Substitutions in a minibinder against a Bet v 1 domain protein

The target, a Bet_v_1 domain-containing protein from Cephalotus follicularis: MAQSSLSGKLQGEIETKAPAGKLHDAICKAYLIAKVCPEKIKSVDLQKGHWGTVGSIITWNYLIEGKPEISKTVTEAIDYDNKTLTFKSIEGDILKYYKSFKHNMQAIPNGEGSLVRWTLEYEKLNDDIPDPNSMLDLVTSSCKDVGAYLTRA

The starting binder, 66 residues long: QNPFESLSDEELDEIIERLEEIEMELYERQIESGGGSDDNEEIAAVLAIIRDIEERMIMILERRQQ

Folding the sequences together gives this model.
């Protein structure tokens, strides 16, 4: 049997003037995101644990192509040395289309700022489900807004 | 030596929650101020202290869960 056509990976990158450590910390704690880009991410609510910790459960209210959606993630991994982070979807609208879904982020030092790589890993429920380009656009553009906020004079 | 070691898990959780609330208010003030550099630098210094305290407290909670 050939490799499953339902499994997929989509990657995007952005550049920011924010140092990698500051950006990583801000995304891990997450509550800043809704304050900085409220037109994209309406609210971020902690359901369990503490901000910026593995095992925390977060509810996200956001817009995909103008349509409100709600999803819940568990923070699966944080690596402060390599500036990586994984949110795993456990509930909500995103799982109406995907059997599994993870948001991976890495902040890579680039001069005084950073290059931020987002990798979406997913398994589609069926062949009719499109690749999650709108979600990639959401996370990369929100991340860019956070980076711009962190570097305001 | 971590100075918060004598606190109970409940006390640590409560303090971390309060510090997170203060962080959120300080970030909101930075956004609303429109980037006054002296005020933002002072807020950034306070945020760095709060984050350090939170990290120390979270480390205790994580160790106790093992």
């Amino acid at each position: 049997m050939a490799q499953s056509s339902l499994s997929g990976k989509l990657q995007g990158e952005i550049e920011t003037k924010a140092p990698a450590g500051k950006l990583h910390d801000a995304i891990c704690k997450a509550y800043l995101i809704a304050k900085v880009c409220p037109e994209k991410i309406k609210s971020v609510d902690l359901q369990k644990g503490h901000w910026g910790t593995v095992g925390s459960i977060i509810t996200w209210n956001y817009l995909i192509e103008g349509k409100p959606e709600i999803s819940k993630t568990v923070t699966e991994a944080i690596d402060y040395d390599n500036k990586t982070l994984t949110f795993k979807s456990i509930e909500g609208d995103i799982l109406k289309y995907y059997k599994s879904f993870k948001h991976n982020m890495q902040a890579i030092p680039n001069g005084e700022g950073s290059l931020v790589r987002w990798t979406l890993e997913y398994e589609k429920l069926n062949d009719d489900i499109p690749d999650p380009n709108s979600m990639l656009d959401l996370v990369t553009s929100s991340c860019k807004d956070v980076g711009a906020y962190l570097t305001r004079a | 030596q971590n100075p918060f070691e004598s606190l109970s898990d409940e006390e640590l959780d409560e303090i971390i929650e309060r510090l997170e609330e203060i962080e959120m208010e300080l970030y909101e003030r930075q956004i609303e101020s429109g980037g006054g550099s002296d005020d933002n630098e002072e807020i950034a210094a306070v945020l760095a202290i709060i984050r350090d305290i939170e990290e120390r407290m979270i480390m205790i909670l994580e160790r106790r869960q093992q």

The site comprises the target's helical residues Lys29, Tyr31, Leu32, Lys35, Val36 and Tyr149, and its loop residues His50, Trp51, Thr53, Arg152 and Ala153. All structures and binding changes here are computed, not measured. Every substitution is in the binder, and each variant is made from and compared with the running best, initially the starting design, which the model cannot dock with confidence.

E20D shortens an acidic side chain in the binder's first helix, with no known contacts yet. Is it worth synthesizing for tighter binding?

Result: Probably not; predicted binding is about the same. The pose stays uncertain, and the substitution is dropped.

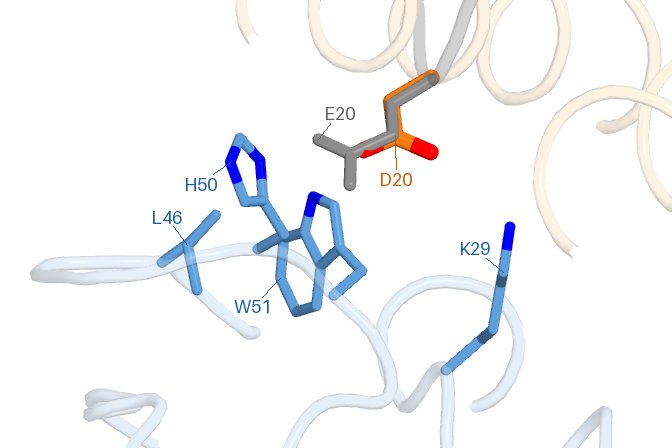
E20D near target Lys29, His50 and Trp51, with the old side chain gray, the new one orange and target residues blue. These views use one predicted model apiece and draw its polar contacts as dashes; only those that persist from model to model count as bonds in the text.

E23Q removes a charge from the same helix, again at a position with no known partner. Does the binder become less sticky?

Result: Yes, it is predicted to be less sticky. Neither version docks reliably, so contacts cannot say why.

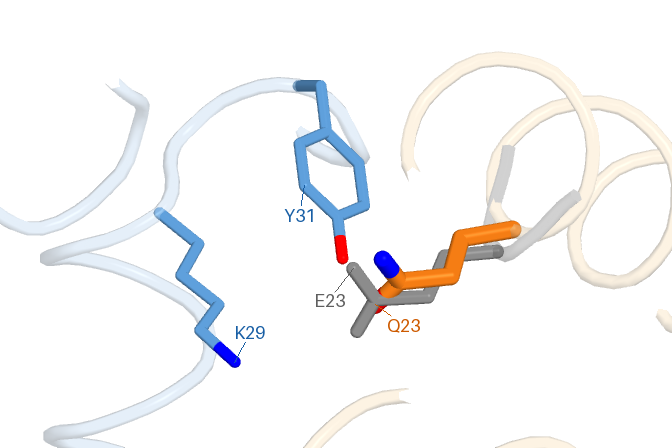
E23Q near target Lys29 and Tyr31.

I16V and E20M in the first helix, with E54M in the second, trim one side chain and remove two acids, none with established contacts. What happens to binding?

Result: Predicted binding weakens. There is still no dependable pose, and the three effects cannot be separated.

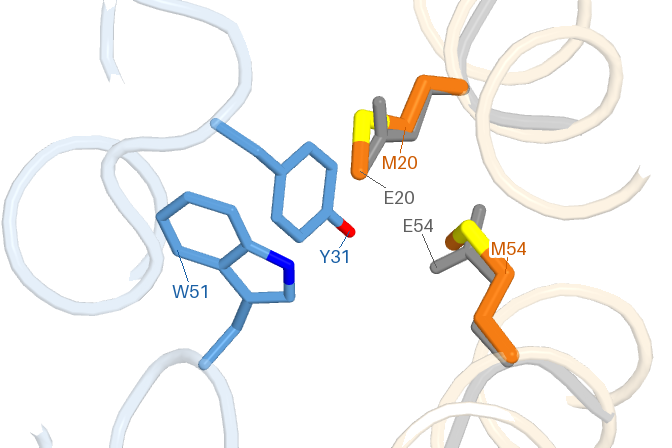
E20M and E54M with target Tyr31 and Trp51, the old binder laid onto the new pose.

E28D shortens another first-helix acid whose contacts are unknown. Would you expect it to help engagement?

Result: Yes, the model says it helps. A confident pose appears, with binder Asp28 forming a salt bridge to target Lys35. The charge is unchanged, so the shorter side chain may simply position it better. E28D is carried forward.

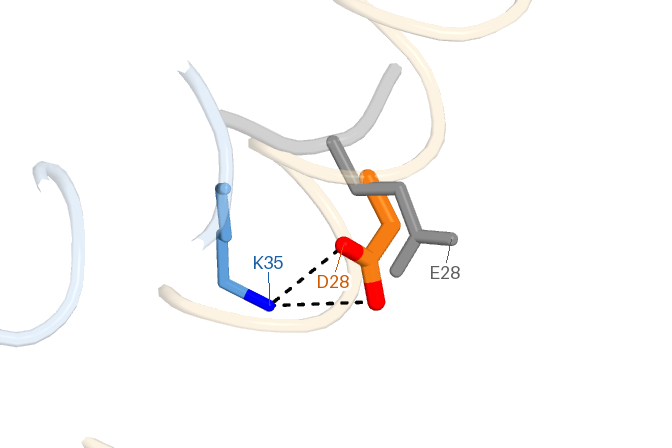
E28D with target Lys35.

D28K, Q30M and E54Q come together. Binder Asp28 pairs with target Lys35, Gln30 hydrogen-bonds to target Tyr149, and Glu54 pairs with target Lys29. Is this variant worth making?

Result: No, it is predicted to bind far worse, and the pose becomes unreliable. Reversing one charge, neutralizing another and removing a hydrogen-bonding group could each contribute.

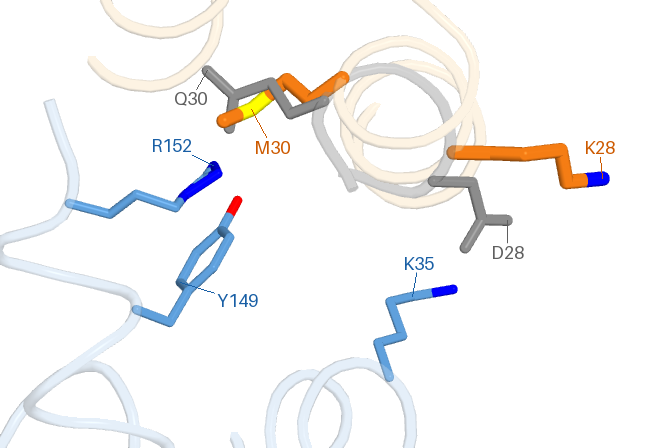
Q30M and D28K with target Lys35, Tyr149 and Arg152, the variant laid onto the earlier design's pose.

E23Q returns in the docked design, where binder Glu23 forms a salt bridge to target Lys29 and both hydrogen-bonds to and rests against target Tyr31. Is the binder less sticky?

Result: Yes, by prediction, and the model can no longer place it confidently. Glutamine keeps the size but not the charge, suggesting that this design relies on the attraction to Lys29.

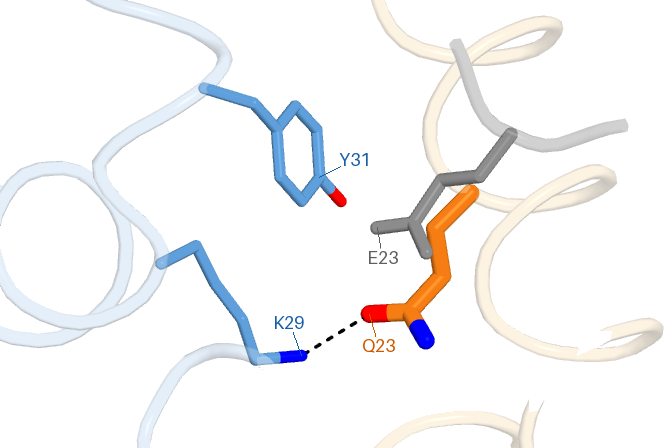
E23Q beside target Lys29 and Tyr31.

Q30R puts a long, positive side chain in place of the first-helix glutamine that hydrogen-bonds to target Tyr149. What happens to binding?

Result: Modelled binding gets weaker, with no dependable pose. Repulsion from nearby target Arg152 is a plausible cause.

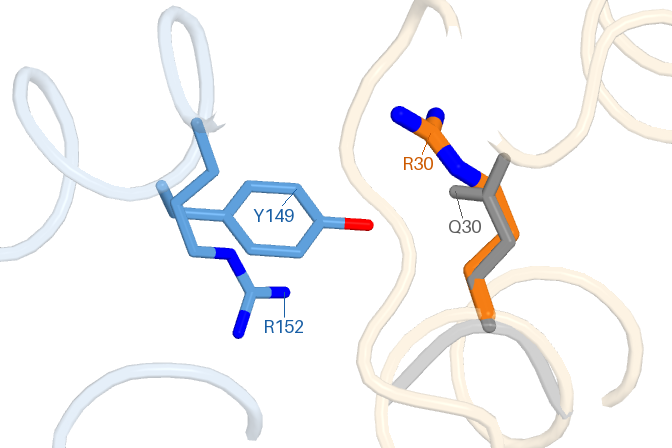
Q30R with target Tyr149 and Arg152.

E54K reverses the charge of the second-helix residue paired with target Lys29. Should it help engagement?

Result: No, it is predicted to hinder engagement severely, and the pose is lost. An attraction has probably become a repulsion between two lysines.

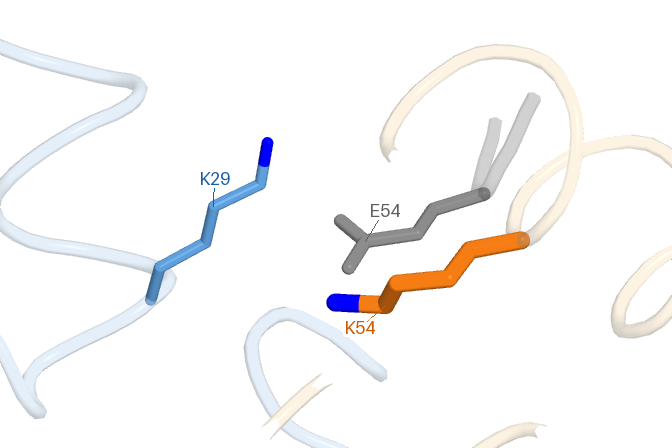
E54K with target Lys29.

I16R replaces the first-helix isoleucine lying against target His50. Is it worth synthesizing?

Result: No, it is predicted to bind worse. Docking turns uncertain, perhaps because a flexible, charged arginine cannot reproduce the compact nonpolar contact with the ring.

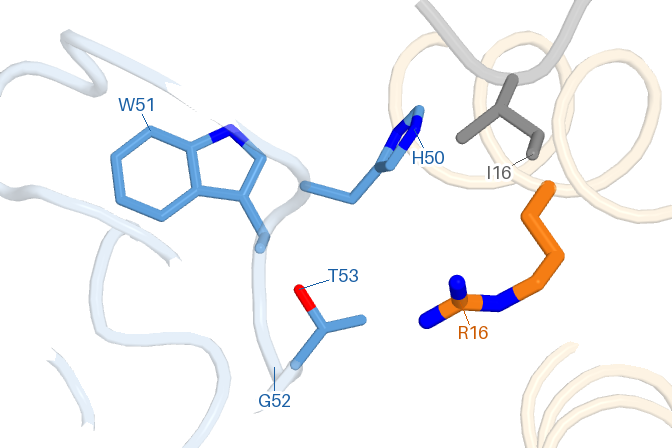
I16R beside the target loop from His50 to Thr53.

M24Q swaps a first-helix methionine, nestled against target Tyr31 and Lys35, for a polar residue of similar size. Does the binder lose stickiness?

Result: No, it is predicted to become stickier. Binder Gln24 touches the same two residues, so the contacts do not explain the gain, though an amide may suit these polar neighbours. M24Q joins the running best.

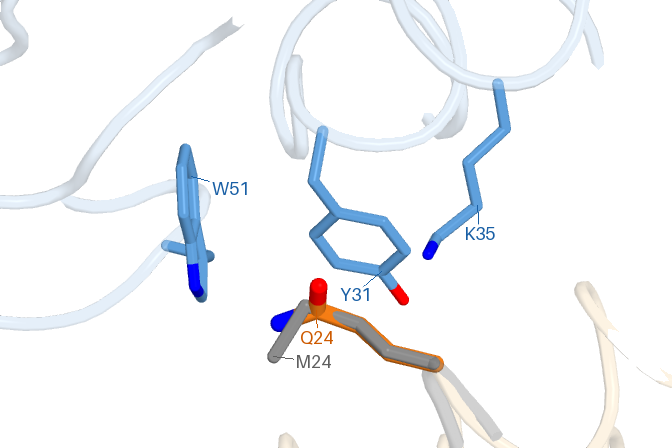
M24Q with target Tyr31, Lys35 and Trp51.

Q30D and G35P are tried together. Binder Gln30 hydrogen-bonds to target Tyr149, while Gly35, in the loop between the helices, only grazes target Arg152 and Ala153. What happens to binding?

Result: Predicted binding improves greatly. Asp30 keeps the Tyr149 bond and adds a salt bridge and a backbone hydrogen bond with Arg152. Pro35 packs against Arg152 and Ala153 and may stiffen the loop. Their shares of the gain are unknown, and both are kept.

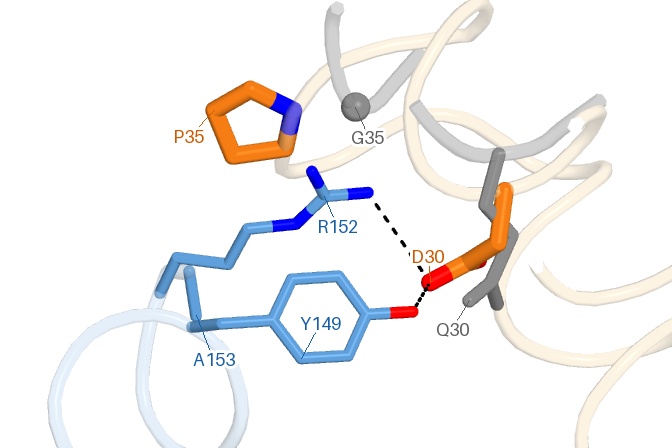
Q30D and G35P with target Tyr149, Arg152 and Ala153.

Now take E20M, Q24L and R51Q. Binder Glu20 lies against target His50 and Trp51 and hydrogen-bonds to the Trp51 backbone. Gln24 touches target Tyr31 and Lys35, and second-helix Arg51 sits against the like-charged target Lys29. Would you expect these to help?

Result: No, computed engagement is far poorer. Met20 rests on Tyr31 and Trp51 without the hydrogen bond, Leu24 keeps the same partners, and Gln51 only brushes Lys29 and Tyr31. Binder Glu23 and Ile58 gain packing on Tyr31 and His50 respectively, but binder Asp13 leaves His50, and Glu23 and Glu54 both lose their Lys29 salt bridges. The new packing apparently cannot replace the polar contacts.

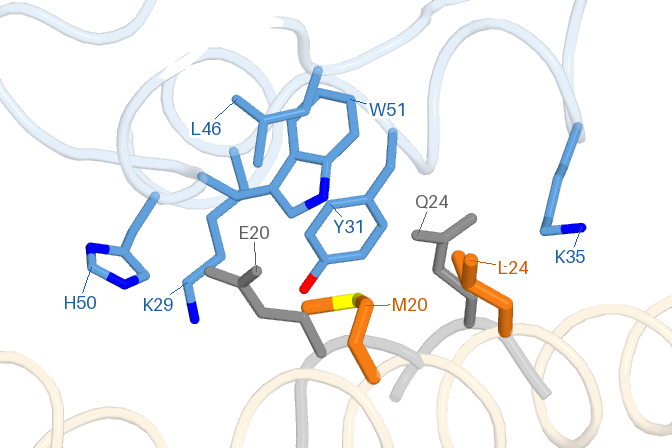
E20M and Q24L with target residues including Tyr31, Lys35, His50 and Trp51.

E20T, Q24W and I58Y alter binder Glu20 at target His50 and Trp51, Gln24 at target Tyr31 and Lys35, and second-helix Ile58, which touches target Thr53. Is the variant worth making?

Result: No, it is predicted to bind far worse and has no reliable pose. Two large rings may crowd the interface, and an acid is lost too, so the cause is unresolved.

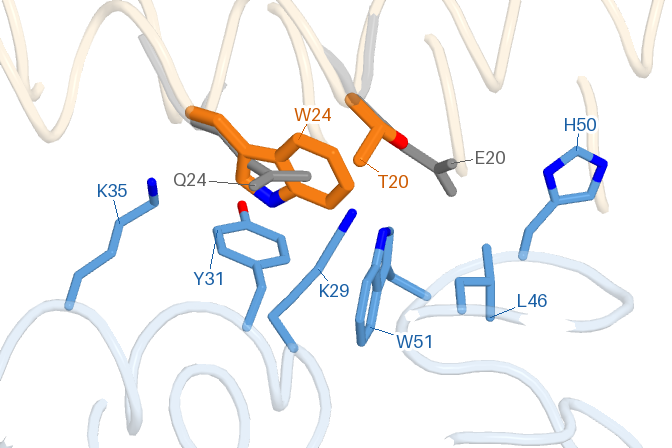
Q24W and E20T with target Tyr31, Lys35, His50 and Trp51, the variant laid onto the earlier design's pose.

D30N neutralizes the binder aspartate that engages target Tyr149 and Arg152, and L61I reshapes a second-helix residue that just reaches target His50. Is the binder less sticky?

Result: Yes, the model finds it less sticky. Asn30 hydrogen-bonds to both partners but cannot form the salt bridge. Ile61 remains marginal, and binder Arg51 is no longer close to target Lys29. The missing charge is the likeliest cause, although it is not tested alone.

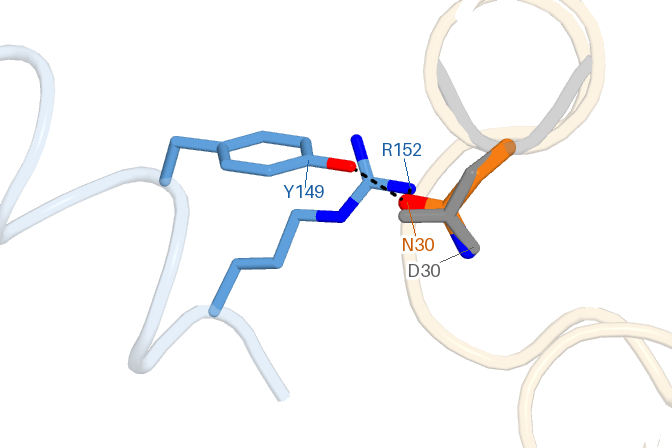
D30N with target Tyr149 and Arg152.

R51D reverses the charge of the binder arginine pressed against target Lys29. What happens to binding?

Result: Very little; predicted binding is roughly unchanged, and the running best stands. Asp51 does form a salt bridge to Lys29. That lysine already pairs with binder Glu23 and Glu54, so a third acid may add little.

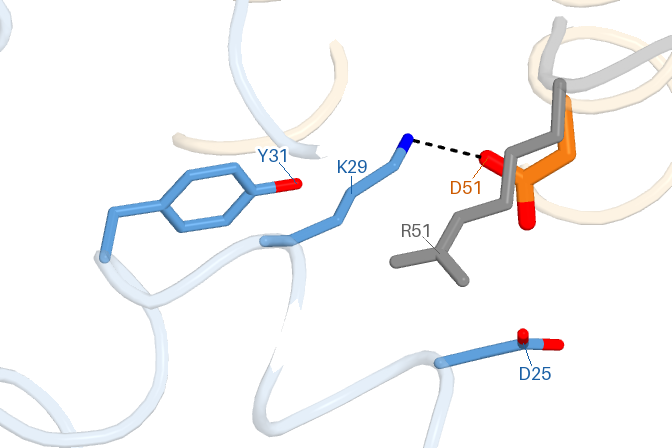
R51D with target Asp25, Lys29 and Tyr31.

I16A shrinks the binder side chain resting on target His50. Would you expect it to help?

Result: No, it is predicted to hinder engagement. Ala16 scarcely reaches the ring, and a new hydrogen bond from binder Glu20 to His50 does not compensate. Together with I16R, this suggests a need for nonpolar bulk here.

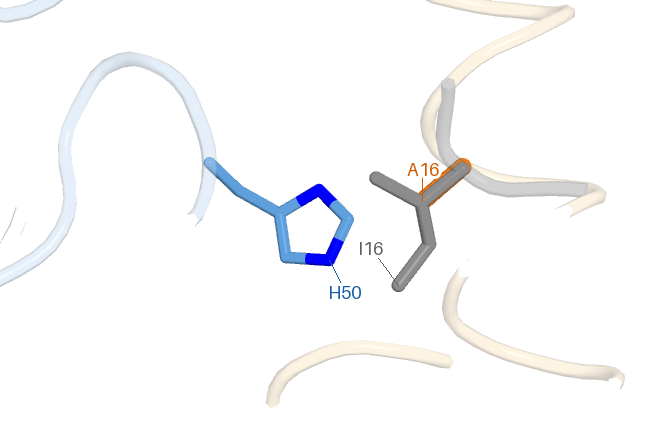
I16A with target His50.

D30W places a large aromatic where binder Asp30 bonds to target Tyr149 and Arg152. Is it worth synthesizing?

Result: No, predicted binding is far worse. Trp30 packs against both and keeps the backbone hydrogen bond, but the salt bridge and the Tyr149 hydrogen bond disappear. Binder Tyr27 also loses contact with Tyr149. The position seems to favor a small acid over bulk.

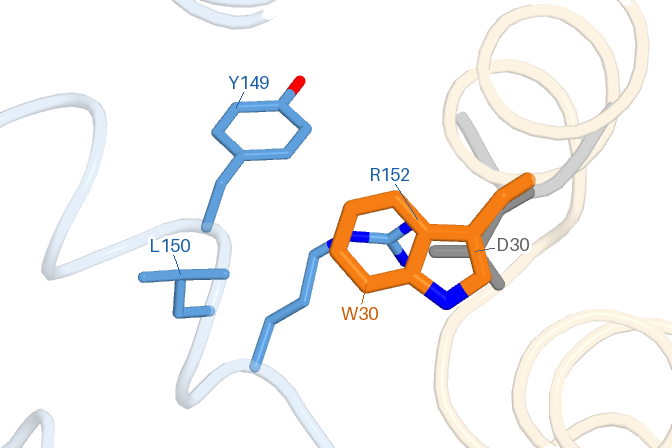
D30W with target Tyr149, Leu150 and Arg152.

E20K and E23W replace binder Glu20, at target His50 and Trp51, and Glu23, paired with target Lys29. Does the binder become less sticky?

Result: Yes, much less by prediction, and the pose becomes uncertain. Removing two acids and adding a positive charge near Lys29 is probably unfavorable, and the tryptophan's size may also matter.

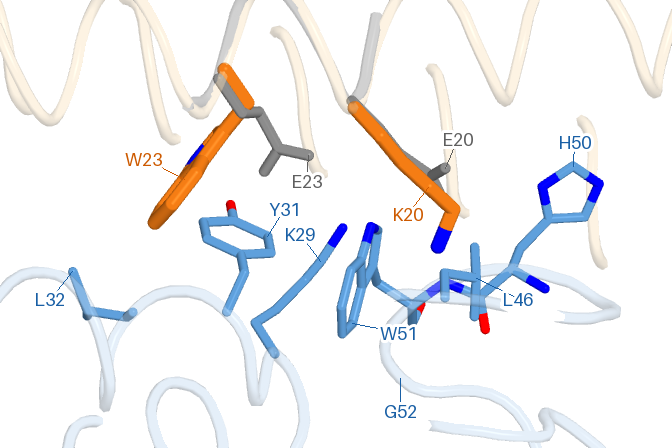
E20K and E23W with target Lys29, Tyr31, His50 and Trp51, the variant laid onto the earlier design's pose.

E20D, E23M and I58L change binder Glu20 at target His50 and Trp51, Glu23 in its salt bridge with target Lys29, and Ile58 against target Thr53. What happens to binding?

Result: Predicted binding improves, and all three are kept. Asp20 now pairs with Lys29 while touching Trp51, Met23 only skims Lys29 and Tyr31, and Leu58 packs on both His50 and Thr53. Binder Pro35 loses contact with target Ala153, and binder Arg51 is no longer near Lys29. Asp20 may take over Glu23's role, which would explain why losing that acid is tolerated here but not in E23Q. E20D alone made little difference in the starting design, and no single substitution can be credited.

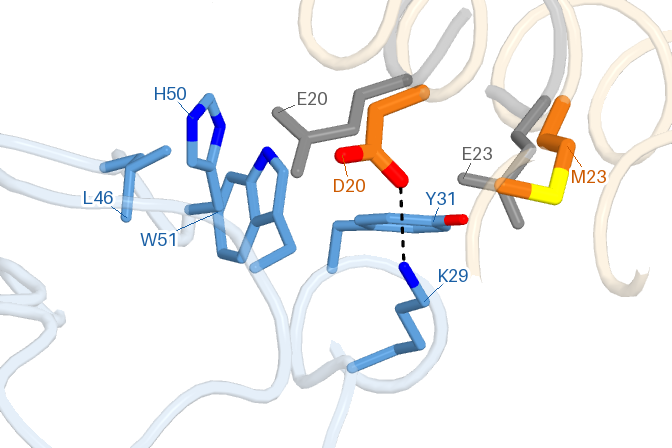
E20D and E23M with target Lys29, Tyr31, His50 and Trp51.

This variant is the overall best, with a confident modelled interface and far better predicted binding than the start. It carries E20D, E23M, M24Q, E28D, Q30D, G35P and I58L.

Its sequence: QNPFESLSDEELDEIIERLDEIMQELYDRDIESGPGSDDNEEIAAVLAIIRDIEERMLMILERRQQ

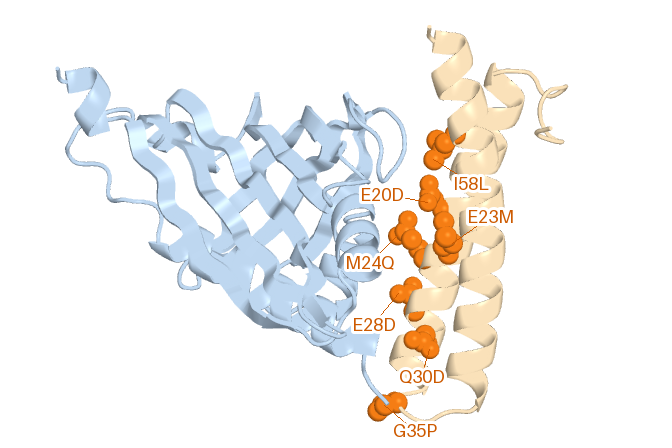
The whole final complex, with the target pale blue, the binder pale orange and side chains that differ from the start as orange spheres.

The predictions favor a binder that meets this target's positive charges with well-placed acids: Asp28 for target Lys35, Asp30 for target Arg152 and Tyr149, and Glu54 plus an acid at binder position 20 or 23 for target Lys29. A further acid at 51 brings no clear gain.

Around these, they favor moderate nonpolar side chains, with binder Ile16 on target His50 and Leu58 on His50 and Thr53, and a polar glutamine at 24 against target Tyr31 and Lys35. In the binder's loop, Pro35 rests on target Arg152, and Gly36 makes a backbone hydrogen bond with target Ala153. Three binder residues contribute contacts but were never varied: Asp13 hydrogen-bonds to target His50, Tyr27 packs on target Tyr31, Leu32 and Tyr149, and Ile31 packs on target Lys35 and Tyr149.

The predictions disfavor positive side chains at binder positions 16, 30 and 54, alanine at 16, tryptophan at 30, and removing an acid without supplying its target partner with another. Variants with positive charges at 20 or 28, or large aromatics at 23, 24 or 58, also fare poorly in the model, though those substitutions appear only in combinations.